Shaping a minibinder against an HxlR-family regulator

The target is an HxlR-family transcriptional regulator from Actinomycetes, and the chain used here may be just one domain of it. The binder is a 66-residue miniprotein that faces it with two helices.

Target sequence: MGTWWWTGTSTRLGVVTDTDGDGRDRLTITATHRELLDQVLDKWSLDVLNELCERPLRFSGLRRAIPAVTQKSLTATLRRLERNGIVERVVLGTRPVAVEYRITPLGKTLRPPVDAVLHWAAVHMPSIDAARDRYDREVDGQRPVGEDRASYDPS

Starting binder: MSEEEKEEKRARIEELLYRLARNKRHLVEILSGGGELSEDDRSFARSTIEAMKKHIKEIREIKKQL

Computed backbone of the complex, before any changes:
């Protein structure tokens, strides 16, 4: 019964909600919320959240679980998630230094909305791939004038 | 249980099976490297196995509901 989507409470710079109308909440995305979403929903943030919701991991474990990520990108992603309170960095020991990353209670509240988006993507990716293929064929068939000046000759 | 609830639970099982397959591949890759596992490799393997145990338990619980 854990419903964790937020019910939206406005601050002067936050999401604007109207709770006095017909009981309907209307969300308006502010600049502050755009910045937040850009930082916590970027390319590698979803992968990191997905892994840390399963268990805490060291930096090397995140690299192993997300093989395509570079060290630079993972470092930047973890900093943003930590800055926004979504992930915490926990020192387990100092001789040698052992550090673990964990999802925070706040970060766990992102799980339902992120899971819904990932579920939608998993279910619909074949249809999206088909649409992309159709678009790419149509664009290729309508190539702009001048793009055929490459010296490639398949004959 | 409604048909929508059943479909959501089946989709959850499919997601958990995907995660199990991916985690299994990570473990196989570590073990196929030969030689002794580093402490980082052992730590990753341990936490990954614990996650897989939780996934298997959740699949069993969902199947009881279907």

The site centers on the target's stretch from N50 to A65. It includes acidic E51 and E54, a loop carrying R55, L57 and R58, and a helix carrying S60, G61, R64 and A65. Further along the target's chain lie E100, on a strand, and a helix bearing R111, D115, L118, H119 and A122.

All structures and binding effects described here come from computation, not experiment. Each round makes substitutions in the template, meaning the best design so far, and is compared with it.

Round 1 combines I30G, S43D and F44L in the starting binder, and computed binding goes down. Binder I30, on helix 1, had rested against target R64. On helix 2, S43 grazed target R58 and F44 covered target L57, G61, R64 and A65. Glycine and leucine offer less nonpolar surface than the residues they replace, which may matter, but the three effects cannot be separated. The variant has no reliable placement on the target, so its contacts are unknown, and it is set aside.

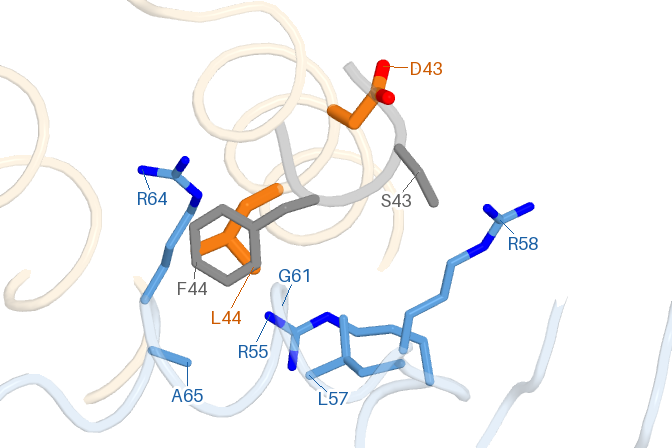
Binder F44L and S43D near target L57, R58, G61, R64 and A65, with old side chains gray, new ones orange and target residues blue. Each close-up shows one of several predicted models, with close polar atoms joined by dashes; the discussion ignores those that don't recur across predictions.

Round 2 makes R22K and S47A, and computed binding goes up. Lysine at binder position 22, on helix 1, keeps the arginine's salt bridges to target E51 and E54. Alanine at 47, on helix 2, lies against target R55 as the serine did, and binder A51 now touches R55 too. Alanine favors helices and may let the surfaces sit closer, though either substitution could be responsible. Both enter the template.

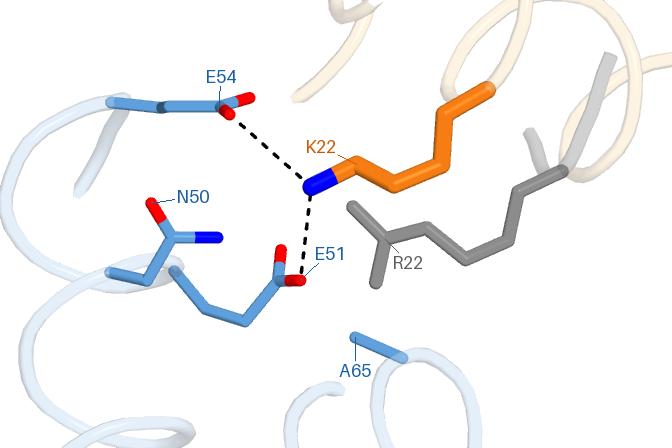
Binder R22K beside target N50, E51, E54 and A65.

Round 3 tries A11Y alone, and computed binding goes down sharply. Binder A11, on helix 1, has no lasting contact with the target, and with tyrosine there the complex cannot be modelled with confidence. The contacts do not explain the drop. The template keeps its alanine.

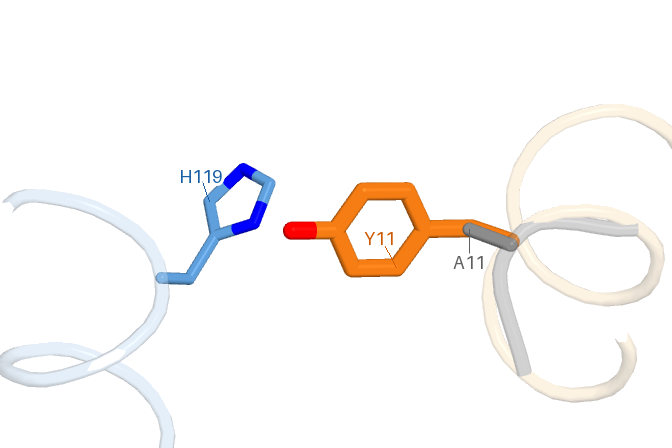
Binder A11Y near target H119, overlaid on the earlier design's pose.

With K22N and A51R in round 4, computed binding goes down a long way, and no dependable arrangement emerges. Asparagine lacks the charge that paired binder K22 with target E51 and E54. Binder A51 fitted against target E54 and R55, so arginine there would bring bulk and a positive charge next to R55. Either could do harm, and neither is kept.

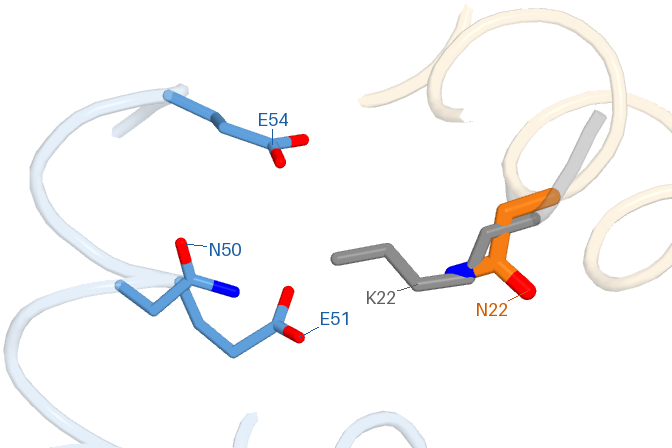
Binder K22N with target N50, E51 and E54, overlaid on the earlier design's pose.

Round 5 introduces D41E and F44E on helix 2. Computed binding goes down steeply, leaving the binder's position uncertain. D41E keeps the charge that paired with target R64 but lengthens the side chain. F44E is the more drastic change, putting a carboxylate where a ring covered target L57 and G61. Burying charge is costly, which makes it the likelier culprit. The template stands.

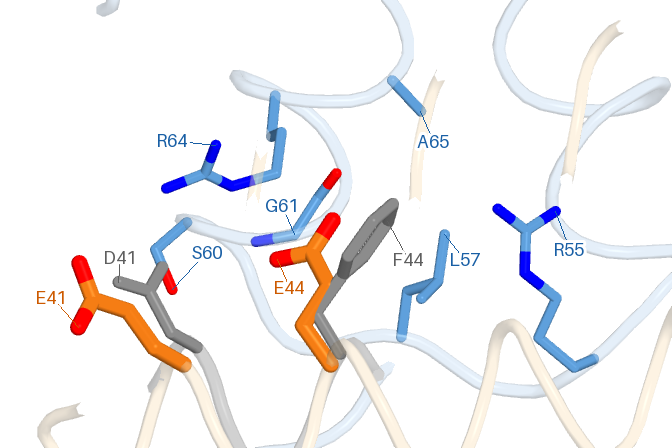
Binder F44E and D41E with target L57, G61, R64 and A65, overlaid on the earlier design's pose.

Round 6 pairs R19K with A47W, and computed binding goes down heavily. Binder R19, on helix 1, formed a salt bridge with target E54. Lysine keeps the charge but has less reach and fewer hydrogen-bonding groups. Tryptophan, meanwhile, may not fit where binder A47 met target R55. With no trustworthy model to decide between these explanations, the pair is dropped.

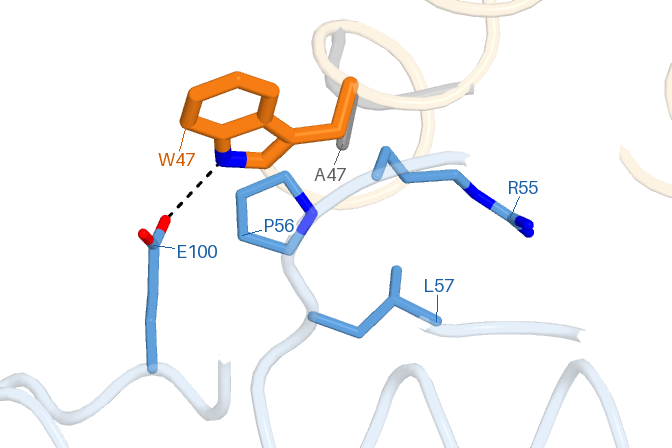
Binder A47W beside target R55, P56, L57 and E100.

R19F and D40A follow in round 7, where computed binding goes down by a wide margin. Phenylalanine cannot replace binder R19's salt bridge to target E54. Alanine gives up the salt bridge to target R58 and the hydrogen bond to target S60 that binder D40 made from helix 2. Each helix thus loses a likely anchor, and the variant finds no convincing pose. It is not retained.

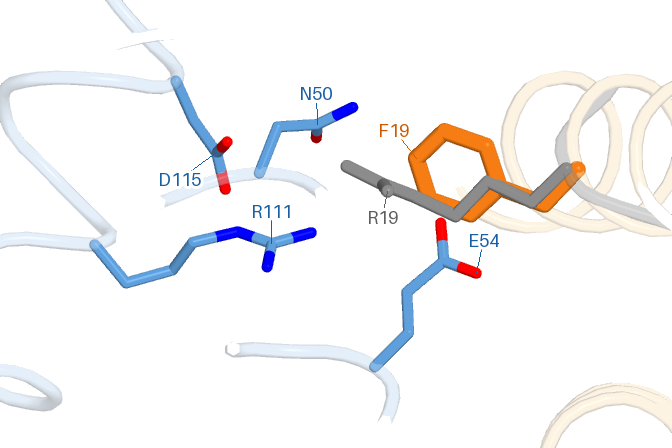
Binder R19F with target N50, E54, R111 and D115, overlaid on the earlier design's pose.

Round 8 makes the single substitution E15N, and computed binding goes down sharply. In this template, binder E15 on helix 1 forms a salt bridge with target R111, though it also lies near the like-charged D115 of the target. Losing that bridge may matter here, as may asparagine's poor fit in helices. The variant's placement is too uncertain to tell, and E15 stays.

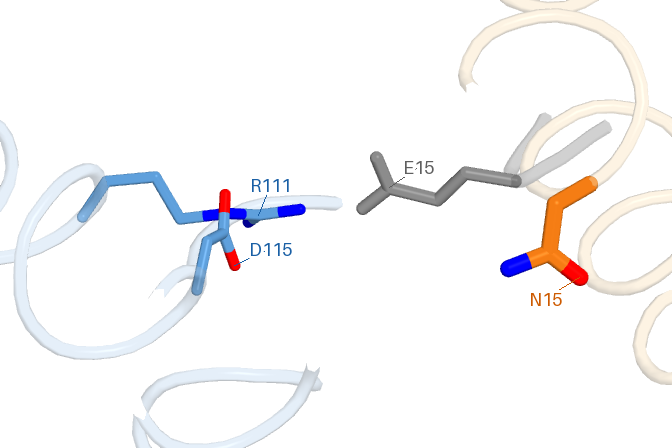
Binder E15N near target R111 and D115, overlaid on the earlier design's pose.

In round 9, A51L makes computed binding go down. Binder A51 sits against target E54 and R55, and the leucine variant cannot be placed reliably. Since only this residue changes, and arginine here was also part of a losing variant, a reasonable inference is that the space suits a small side chain. Alanine remains.

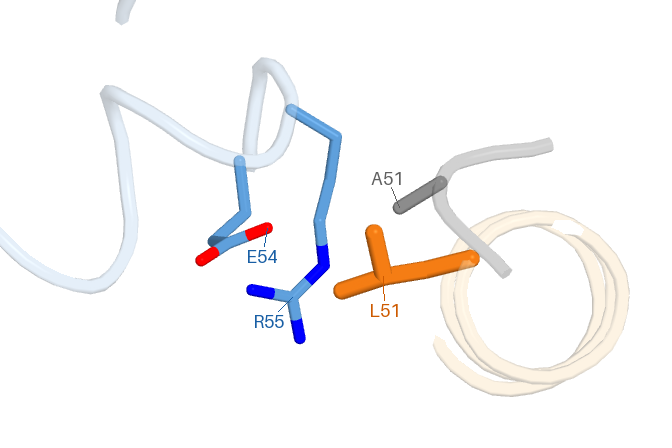
Binder A51L next to target E54 and R55.

Round 10 brings together E15R, R19S and T48Q, and computed binding goes down greatly. Reversing the charge at binder position 15 would turn attraction to target R111 into repulsion, and serine at 19 cannot form the salt bridge to target E54. Binder T48 made only glancing contact with target R55. The lost charge pairs are plausible causes, but no clear complex is predicted. All three are discarded.

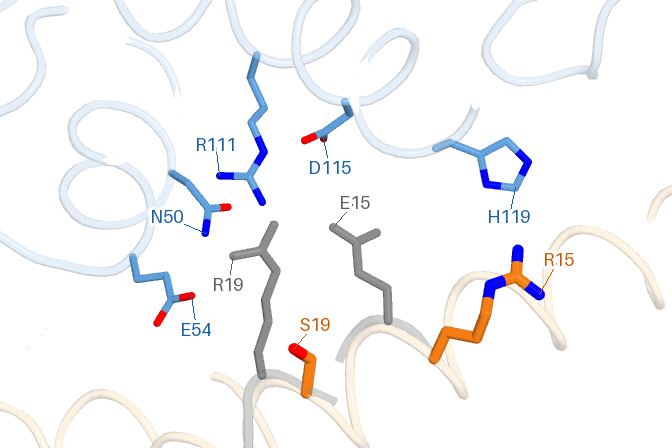
Binder R19S and E15R with target N50, E54, R111 and D115, overlaid on the earlier design's pose.

Round 11 changes helix 2 with E39Y, F44A and A47N. Again computed binding goes down steeply, without a settled pose. Binder E39 had paired with target R58, F44 had covered the patch around target G61, and A47 had leaned on target R55. The variant removes a charge, strips away the ring and puts a larger polar group in a close contact, so the blame cannot be assigned. The template is unchanged.

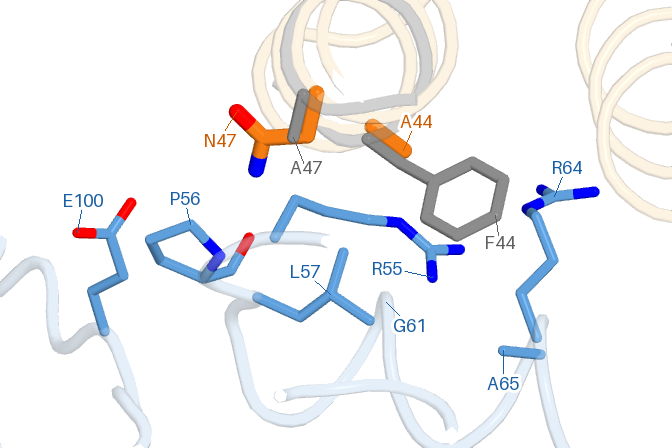
Binder F44A and A47N with target R55, L57, G61 and R64, overlaid on the earlier design's pose.

For E5Y, R12M and F44R in round 12, computed binding goes down a long way. Binder E5 had no persistent contact, and removing binder R12 should, if anything, ease repulsion from target R111. Suspicion therefore falls on F44R, which would put a positive charge on a nonpolar patch bordered by target R64. That remains an inference, as the variant has no reliable placement. Nothing is carried forward.

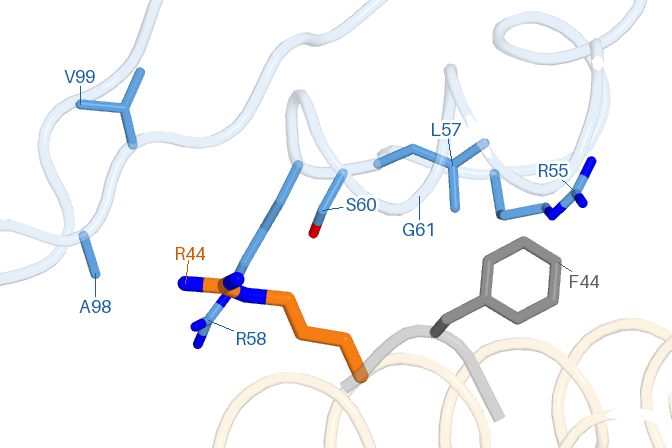
Binder F44R with target R55, L57, R58 and G61, overlaid on the earlier design's pose.

Round 13 tests H26L alone, and computed binding goes up. On helix 1, binder H26 touched target A65, whereas leucine packs against both A65 and R64. A nonpolar side chain probably suits the alanine's methyl group and the arginine's hydrocarbon stem better. The surroundings adjust: binder K22 gives up its bridge to target E54 and gains a hydrogen bond to the backbone of target A65, while binder D40 and F44 no longer pack against target S60 and A65, respectively. L26 joins the template.

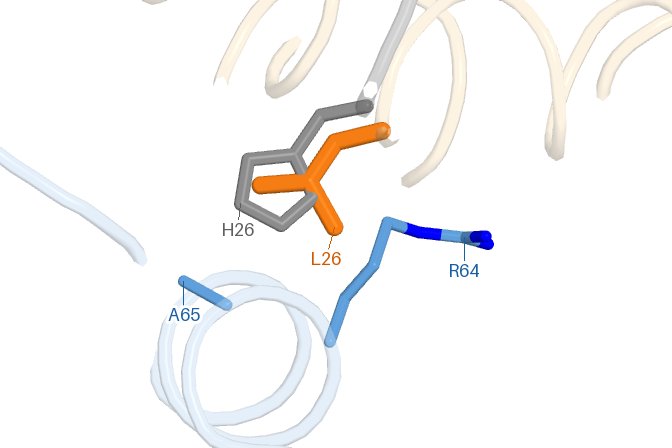
Binder H26L beside target R64 and A65.

Round 14 combines A11Y, E15I and S43H, and computed binding goes up. Where binder A11 made no contact, tyrosine lies against target H119 and A122 and hydrogen-bonds to the backbone of target L118. Binder E15 has already lost steady contact in this template, and isoleucine makes none either. On helix 2, histidine at 43 keeps the serine's packing against target R58 but trades a hydrogen bond to R58 for one to target E100. Binder T48 also gains a hydrogen bond to target R55.

All three substitutions are adopted, and none can be credited alone. Notice that A11Y by itself lowered computed binding sharply in round 3, so its effect seems to depend on the residues around it.

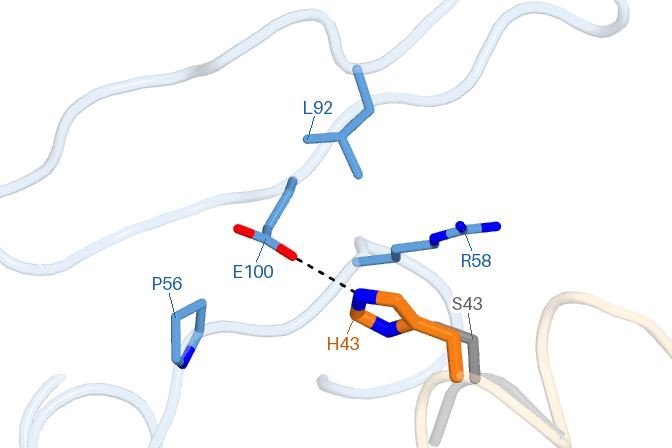
Binder S43H with target P56, R58, L92 and E100.

Round 15 applies R19K, E39F and D40Y, and computed binding goes down severely. In this template, binder R19 bridges to target E54 and D115, binder E39 and D40 both pair with target R58, and D40 hydrogen-bonds to target S60. The two aromatic rings remove R58's acidic partners, and lysine may not reproduce the arginine's reach. No credible pose results, and the template holds.

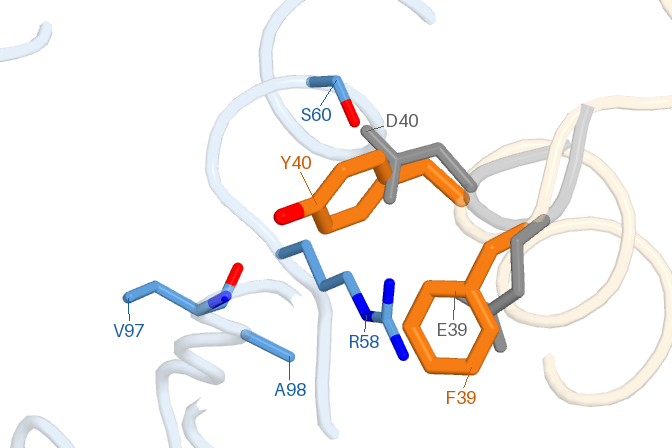
Binder D40Y and E39F near target R58 and S60, overlaid on the earlier design's pose.

With V28A in round 16, computed binding stays about level. Neither valine nor alanine at this helix 1 position keeps contact with the target, which fits the lack of effect. The template retains valine.

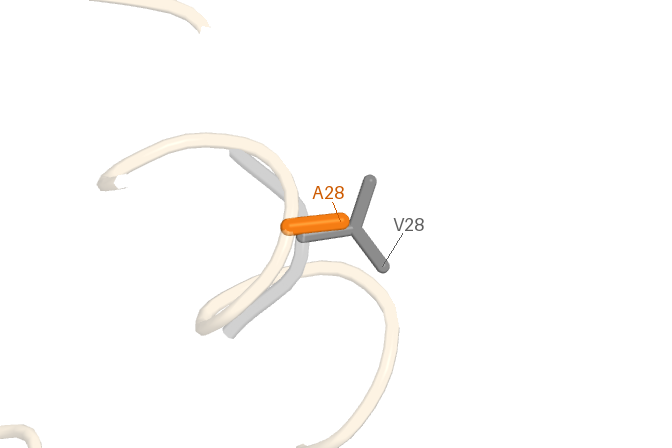
Binder V28A, with no target residue close enough to be drawn.

Round 17 makes N23I, and computed binding goes down sharply. Binder N23, on helix 1, hydrogen-bonds to target E54. Isoleucine cannot do so and would set a branched, greasy group beside the carboxylate. Although the variant cannot be placed with confidence, this lone change suggests that the polar contact matters. N23 is kept.

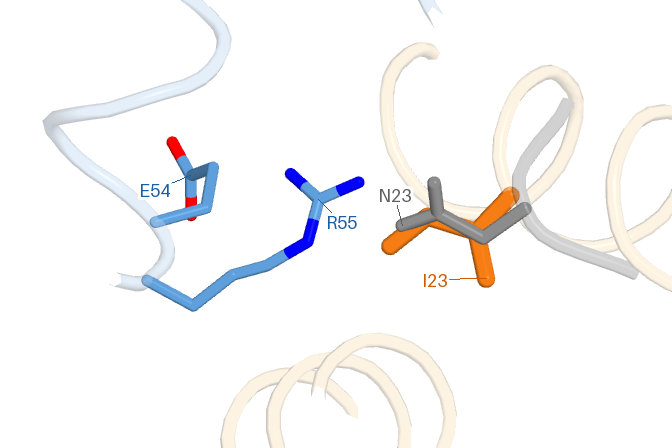
Binder N23I beside target E54 and R55, overlaid on the earlier design's pose.

Round 18 tries E8R, and computed binding goes up. Neither side chain at this helix 1 position has a lasting target contact. The differences appear at binder R19, which gains a salt bridge to target E51 and exchanges one like-charged neighbor, target R111, for another, target R55. The benefit is presumably indirect, perhaps through a small shift or the binder's more positive charge. R8 is adopted.

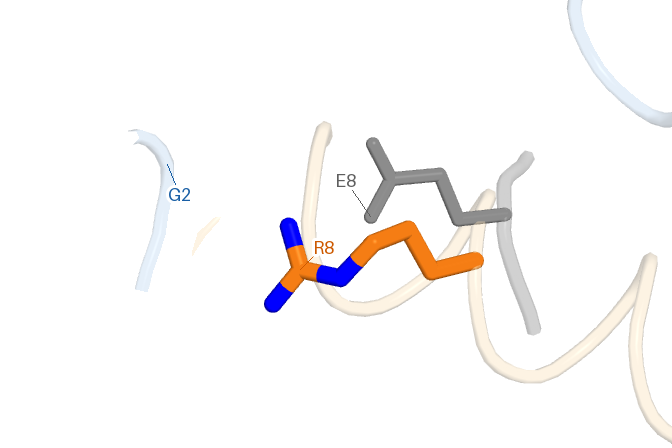
Binder E8R near target G2.

The round 18 design is the best overall, carrying E8R, A11Y, E15I, R22K, H26L, S43H and S47A. Its computed binding is far above that of the starting binder, and its interface is predicted with confidence.

Final binder: MSEEEKERKRYRIEILLYRLAKNKRLLVEILSGGGELSEDDRHFARATIEAMKKHIKEIREIKKQL

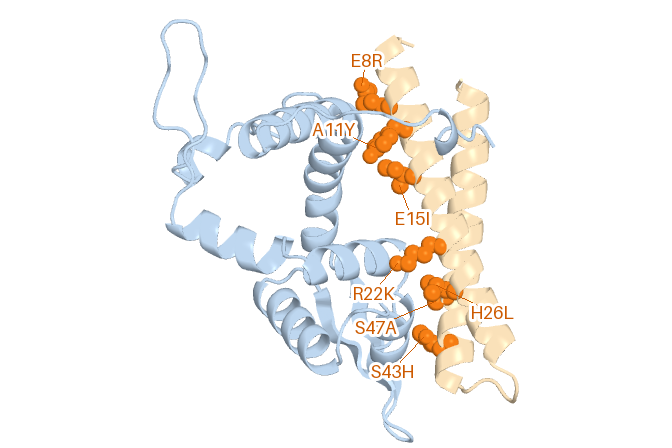
The whole final complex, with the target pale blue, the binder pale orange and side chains that differ from the start as orange spheres.

The predictions favor a binder that matches this target's charges around a small nonpolar patch. Target E51 and E54 call for positive and hydrogen-bonding partners, supplied by binder R19, K22 and N23. Target R58, S60 and R64 are met by acidic binder D40 and D41, with binder H43 reaching target E100. The patch formed by target L57, G61, A65 and the stem of R64 suits binder F44, L26 and I30. Near target R55, the models favor alanines at binder positions 47 and 51, beside a hydrogen-bonding T48. Binder Y11 can reach target H119, but is favored only in the company of other substitutions.

The predictions argue against bulk at binder position 51 and against a nonpolar replacement for N23. Every variant that replaces binder R19, D40 or F44, or enlarges A47, also has lower computed binding, although each carries other substitutions too. The cautious course is to keep those residues, and to recheck any peripheral substitution whenever the template changes.